Biochemist: The target is the urease accessory protein UreE from Bacillales: MICNQIAGNVFEDGLANENEELRGFETVEVTWDECAKRILRKKTNRGREIGISLPMQPQTSLRHGDILTREEEGTVVISLQPCDVFVVFSETTKELGLIAYEFGNRHLPLEVTDSGEIVLLIDDPTEVLLNKLHVHYETQCRRFQPIPKGGGHHHHDHDHNHDHEHNHGHIDQNLMGSKQ

Our starting design is a 74-residue minibinder: PSPEERRENRRELRADLRLLRQMRRNMRANGMGGRERLREYRGLLRELQQEYIDEGKLTPEEVRELVREVFSEQ

Modelled complex:
């Protein structure tokens, strides 16, 4: 079975609530880094094989509760797997902005929640920076939904094809440590 | 990646390419316009190839070889 669009979301469409979560649905487990991919091959929790091929435009990411199929073929729903994260509690909007800038400038995946929390993947360099910034944070296991990478094309692909000397080495080291 | 990981990465890309090939056939059956279908398909193919290269799973040459392999199958 091949899905080429998201048909809705069970929480937004009133098909499920927070207390029941995805109980009773056929689900496809995805990780946070899979949510931006255009092509995924998965098996549901009932053993059904499903191919996902989302359009290049608009570049939407999969969300927890997204509906891949509707009633005639059964309802199949995305289940986003939790992962270990730092949750940063900013005291002011200015502090929030500074923290988002610092980690964004390092090309690290970052989520900003509706309650003003900053969520980051756990790694040692990230913790060192959080401590240097003197911010309050804790570790949690939760669903991570980072801000999508910019919607434009990537200049680096064009530069790679020209045999051009570039400072990729310095950036790549940071990107490999943190980037999805 | 280890030799075992590279073999697994090749198998995974081959399966992804076959999925994309099946999707191309479905687009034709659904009457999508020829130019728009071709642009969408080429975009998806490019994105898939770049994913394996950027993640360090396969070299660009390996990726090109597998693309030729899958799209020459009957």
């Amino acid at each position: 079975m091949i899905c080429n669009q998201i048909a809705g979301n069970v929480f937004e469409d009133g098909l499920a609530n927070e207390n029941e979560e995805l109980r009773g649905f056929e689900t496809v487990e995805v990780t946070w880094d899979e949510c931006a991919k255009r092509i995924l091959r998965k098996k549901t929790n009932r053993g059904r094989e499903i191919g996902i091929s989302l359009p290049m435009q608009p570049q939407t990411s999969l969300r927890h509760g997204d509906i891949l199929t509707r009633e005639e073929e059964g309802t199949v729903v995305i289940s986003l797997q939790p992962c270990d994260v730092f949750v940063v509690f900013s005291e002011t909007t200015k502090e929030l902005g500074l923290i988002a800038y610092e980690f964004g400038n390092r090309h690290l995946p970052l989520e900003v929640t509706d309650s003003g929390e900053i969520v980051l993947l756990i790694d040692d360099p990230t913790e060192v920076l959080l401590n240097k910034l003197h911010v309050h944070y804790e570790t949690q296991c939760r669903r991570f939904q980072p801000i999508p990478k910019g919607g434009g094309h990537h200049h680096h692909d064009h530069d790679h094809n020209h045999d051009h000397e570039h400072n990729h080495g310095h950036i790549d080291q940071n990107l490999m440590g943190s980037k999805q | 990646p280890s030799p075992e990981e590279r073999r697994e990465n090749r198998r995974e890309l081959r399966a992804d390419l076959r999925l994309l090939r099946q999707m191309r056939r479905n687009m034709r059956a659904n009457g999508m316009g020829g130019r728009e279908r071709l642009r969408e398909y080429r975009g998806l193919l490019r994105e898939l190839q770049q994913e394996y290269i950027d993640e360090g799973k396969l070299t660009p040459e390996e990726v090109r070889e597998l693309v030729r392999e899958v799209f020459s199958e009957q």

How does it sit?

Structural biologist: Helix 1 lies against the target's strands, with binder E12 and D16 forming salt bridges to target R41. Helix 2 runs past target K37, R38, I39, P55 and M56. All the structures and binding outcomes here are computed rather than measured.

Biochemist: The first step combines L19N, E40Q and E55Y. What do those residues touch?

Structural biologist: L19 in helix 1 rests on target I2, R41 and G51. In helix 2, E40 contacts target P55 and hydrogen-bonds to the M56 backbone, while E55 pairs with target K37. The variant scores far below the start and has no reliable placement. Losing a hydrophobic contact and a salt bridge could both matter.

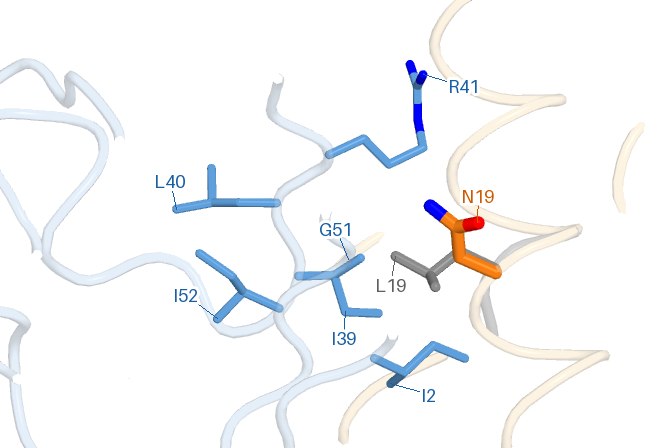
L19N on the earlier pose near target I2, R41 and G51, with the old side chain gray, the new one orange and target residues blue. Here and below, any dashes link polar atoms that lie close in one sampled model; the text follows the consensus of the predictions, so the two can differ.

Biochemist: What about M23S and N26Q in helix 1?

Structural biologist: M23 leans on target S53, and N26 grazes target I2. This is a large predicted gain, and both swaps enter the baseline, our best design so far. S23 hydrogen-bonds to target N4 and S53, and Q26 to N4. The binder shifts, pairing its E47 with target R38. Polar side chains probably suit this polar patch, though neither swap can claim the credit alone.

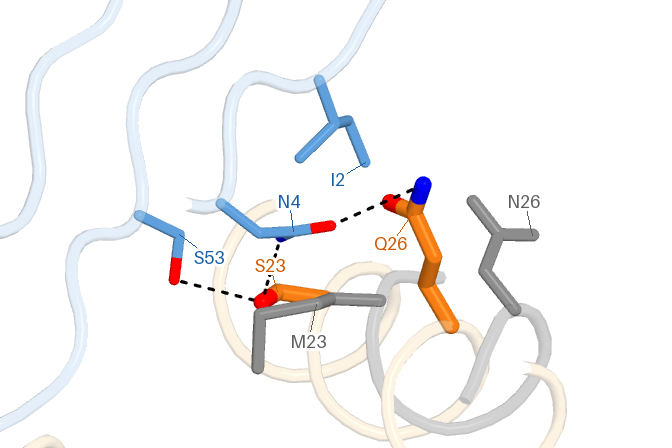
M23S and N26Q beside target I2, N4 and S53.

Biochemist: And S23L with N30L?

Structural biologist: S23 makes those hydrogen bonds, while N30, farther along helix 1, only brushes target N4. The pair is expected to reduce affinity greatly, and no dependable pose emerges. Leucine cannot replace serine's side-chain hydrogen bonds, a plausible cause, although N30L may contribute.

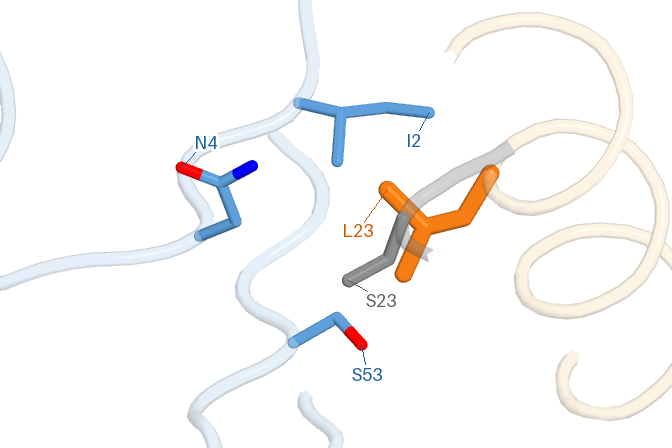
S23L with target I2, N4 and S53.

Biochemist: How does Q26Y fare alone?

Structural biologist: Q26 hydrogen-bonds to target N4. The variant scores below the baseline. Tyrosine lies against N4 without that bond, and binder E51 loses its packing against target K37. Glutamine's flexible amide seems the better partner for asparagine.

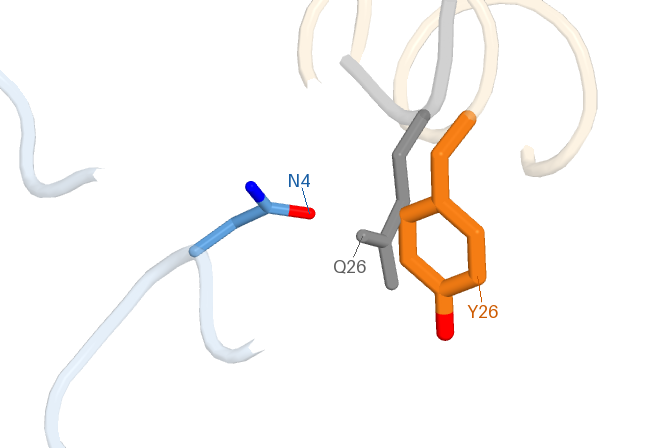
Q26Y beside target N4, with the old binder overlaid on the new pose.

Biochemist: What happens with D16E and L44E?

Structural biologist: D16 touches target I39 and pairs with R41; L44 in helix 2 rests against target R38 and M56. The result is a large predicted loss, with the binder's position uncertain. The longer acid at 16 may fit poorly, or a charge at 44 may disrupt nonpolar packing.

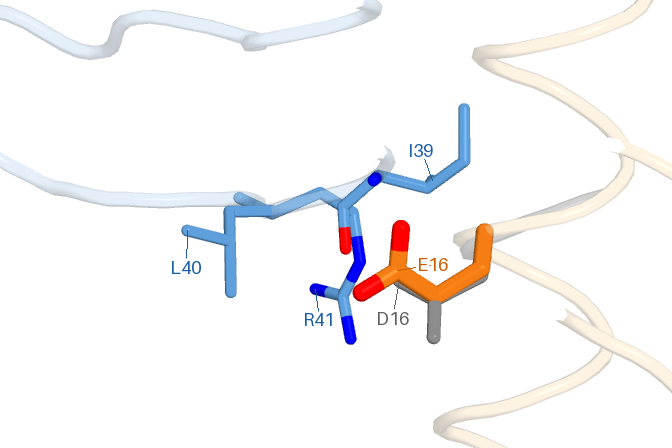
D16E on the earlier pose, near target I39, L40 and R41.

Biochemist: And D16Y together with E47S?

Structural biologist: Both acids form salt bridges, D16 to target R41 and E47, from helix 2, to target R38. This is a much poorer predicted binder, lacking a credible pose. Removing an arginine's partner from each helix is the likely cost.

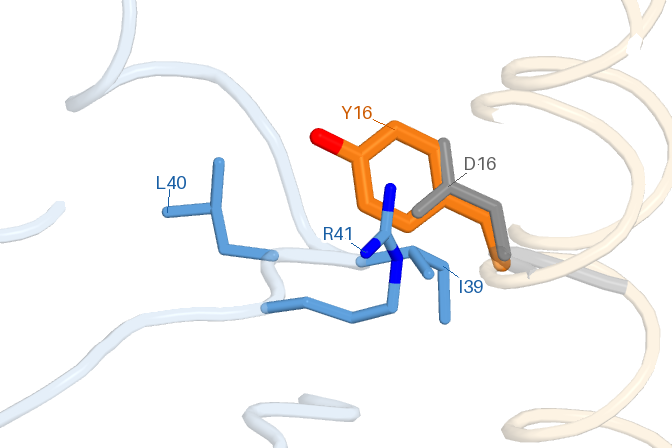
D16Y on the earlier pose, beside target I39, L40 and R41.

Biochemist: What does L44F do?

Structural biologist: L44 sits against target R38 and M56. The swap is a predicted loss. Phenylalanine contacts target R38, I39 and P55, but the binder moves, and its E40 loses both the P55 contact and the bond to the target's M56 backbone. The ring may be too bulky to preserve the neighboring fit.

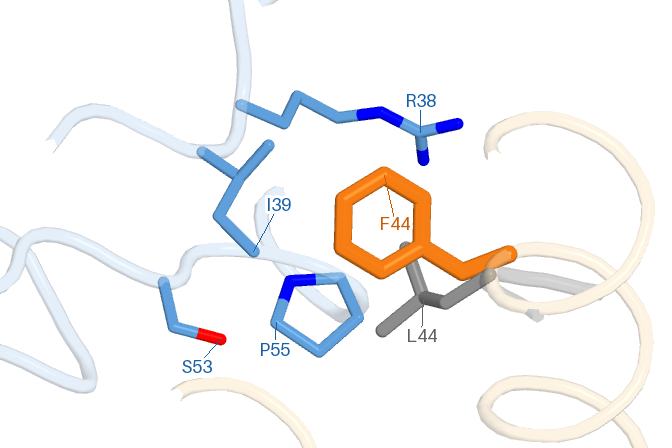
L44F among target R38, I39, S53 and P55, with the old binder overlaid on the new pose.

Biochemist: How about E12W?

Structural biologist: E12, early in helix 1, forms a salt bridge with target R41. The variant scores far below the baseline. Tryptophan lies against R41 and makes a backbone hydrogen bond with it, but the binder adopts a different pose. Those contacts apparently cannot replace the charge pairing.

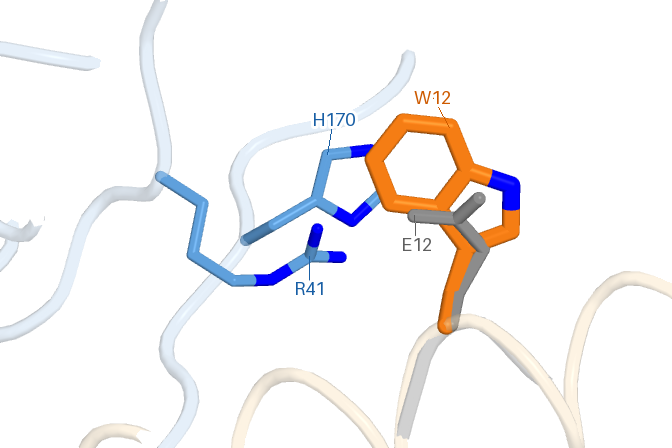
E12W near target R41 and H170, with the old binder overlaid on the new pose.

Biochemist: And L38E in helix 2?

Structural biologist: Binder L38 has no consistent contact with the target. The swap is expected to enhance affinity and joins the baseline. Glutamate makes no lasting contact either; the pose shifts, and binder S23 loses its bond to target N4. The contacts don't explain this gain.

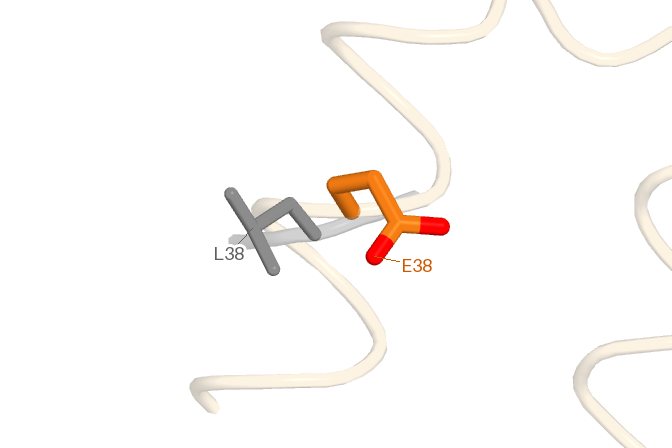
L38E on the binder, with no target residue close enough to draw.

Biochemist: What comes of E40V with E55S?

Structural biologist: E40 touches target P55 and M56 and bonds to the latter's backbone, while E55 pairs with target K37. The design is a poorer predicted binder. Valine keeps only the P55 contact, and serine has no regular partner. The missing hydrogen bond, salt bridge or both could be responsible.

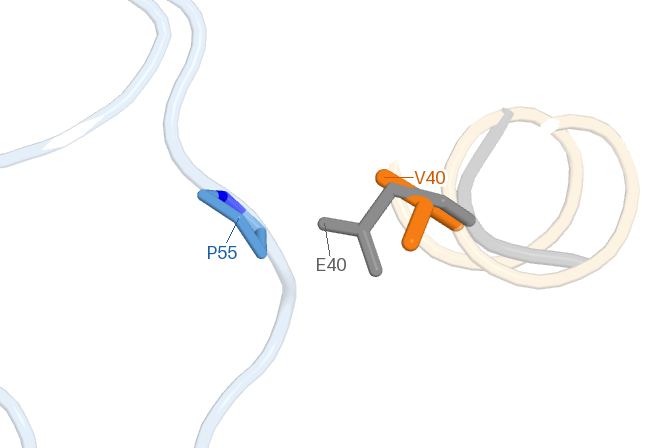
E40V beside target P55, with the old binder overlaid on the new pose.

Biochemist: The next step combines D16N, S23M and E40D. What changes?

Structural biologist: Beforehand, D16 meets target I39 and R41, S23 bonds to target S53, and E40 meets target P55 and M56. Together the swaps bring a large predicted loss. D40 preserves the old contacts, but N16 offers target R41 a hydrogen bond instead of a salt bridge, and M23 trades hydrogen bonding for packing against target I2, N4 and S53. Binder E12 and E55 lose their salt bridges too, so weakened polar pairing is a reasonable explanation.

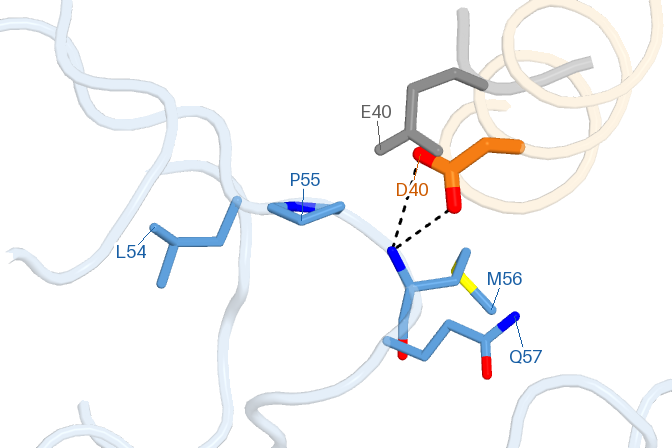
E40D alongside target L54, P55, M56 and Q57.

Biochemist: What about L13M in helix 1, with E36R and Q49M in helix 2?

Structural biologist: None of the old residues touches the target consistently. The variant scores above the baseline, and all three swaps are carried forward. M49 now rests on I171 in the target's C-terminal tail, while M13 and R36 remain without steady partners. Binder S23 and Q26 regain bonds to target N4, though binder E40 loses its bond to target M56. The new hydrophobic contact may help, but this step doesn't isolate it.

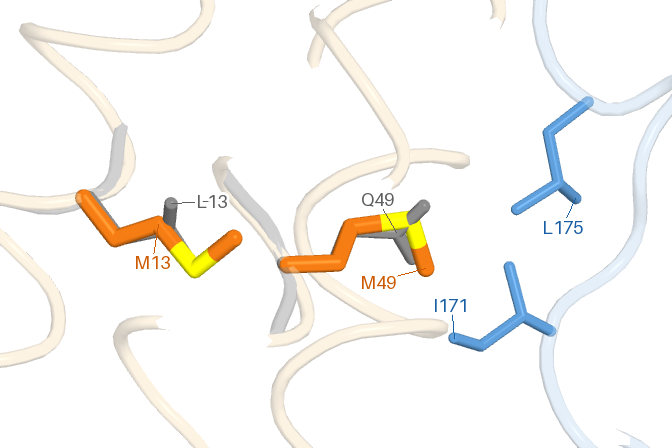
Q49M and L13M with target I171 and L175, the old binder overlaid on the new pose.

Biochemist: And E40Q with M49Q?

Structural biologist: E40 lies against target P55 and M56, and M49 against target I171. These swaps are expected to reduce affinity sharply. Q40 retains only P55, and Q49 has no stable contact. Binder R28 and R42 also let go of target Q180 and M176, suggesting a looser hold on the tail.

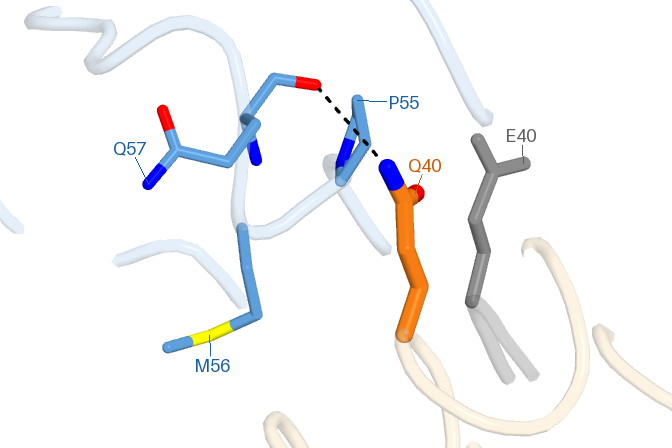
E40Q near target P55, M56 and Q57.

Biochemist: How do L19F and S23M fare?

Structural biologist: L19 nestles against target I2, R41 and G51, and S23 bonds to target N4 and S53. The pair scores far below the baseline and cannot be placed with confidence. Larger side chains may crowd the strands, and serine's hydroxyl is gone, but the effects can't be separated.

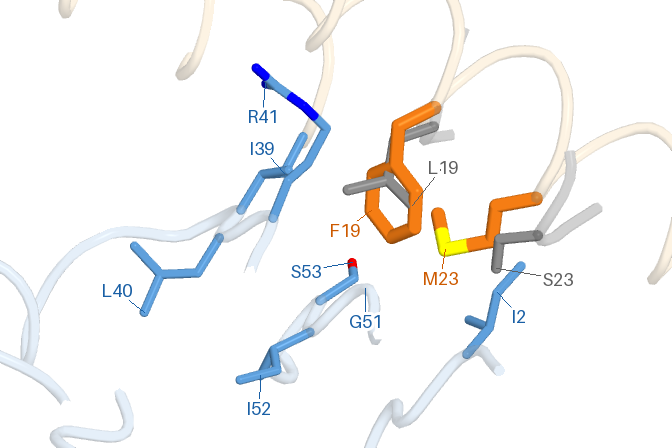
L19F and S23M facing target I2, I39, R41, G51 and S53.

Biochemist: What does E40Q do by itself?

Structural biologist: E40 again starts against target P55 and M56. The swap is a predicted loss. Glutamine keeps both contacts, so local packing doesn't explain it; elsewhere, binder Y41 gains target M176 while binder R28 loses its bond to target Q180. The negative charge may matter. The loss was larger with M49Q included, which supports a contribution from M49.

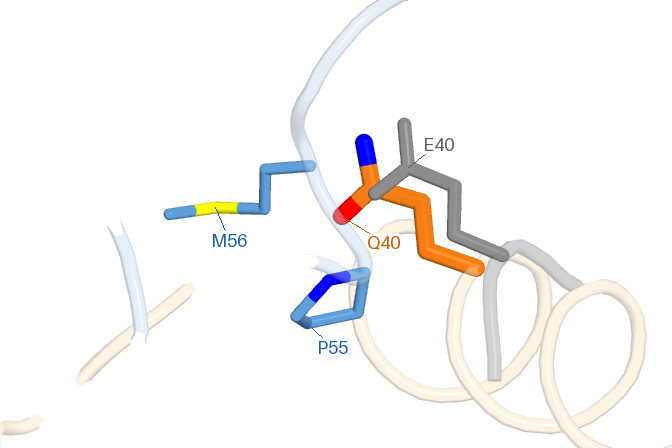
E40Q beside target P55 and M56.

Biochemist: Which design is best overall?

Structural biologist: The one carrying L13M, M23S, N26Q, E36R, L38E and Q49M, which scores far above the start and has a confidently predicted interface: PSPEERRENRREMRADLRLLRQSRRQMRANGMGGRRREREYRGLLRELMQEYIDEGKLTPEEVRELVREVFSEQ

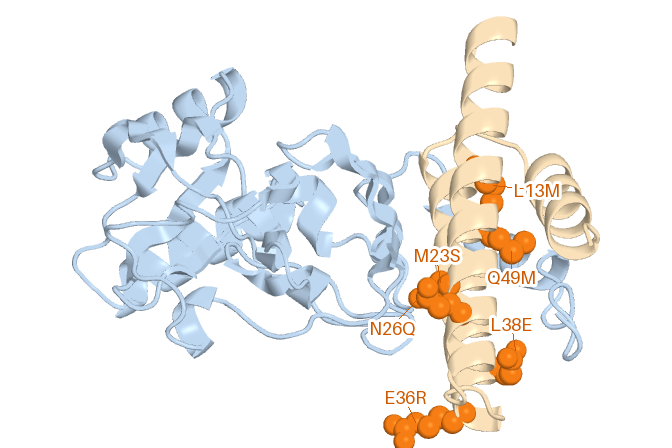
The final complex, with the target pale blue, the binder pale orange and side chains that differ from the start as orange spheres.

Biochemist: So what does this target want from a binder?

Structural biologist: The predictions favor acids facing its basic residues: binder E12 and D16 for target R41, E47 for target R38, and E51 and E55 for target K37. They favor serine at binder position 23 and glutamine at 26, hydrogen-bonding to the target's N4 and S53 patch, and glutamate at 40 beside target P55 and M56.

For nonpolar contacts, they favor leucine at binder 19 against target I2, leucine at 44 against target I39, and methionine at 49 against target I171. Binder L45, V67 and F71 also meet the target's tail at L175 or M176, though no swap tests them.

The things to avoid appear to be neutralizing the interface acids, putting large hydrophobic residues at 23, and introducing aromatic rings at 12, 26 or 44. The preferences at 12, 26, 40 and 44 have support from single swaps; those drawn from combined swaps are less certain.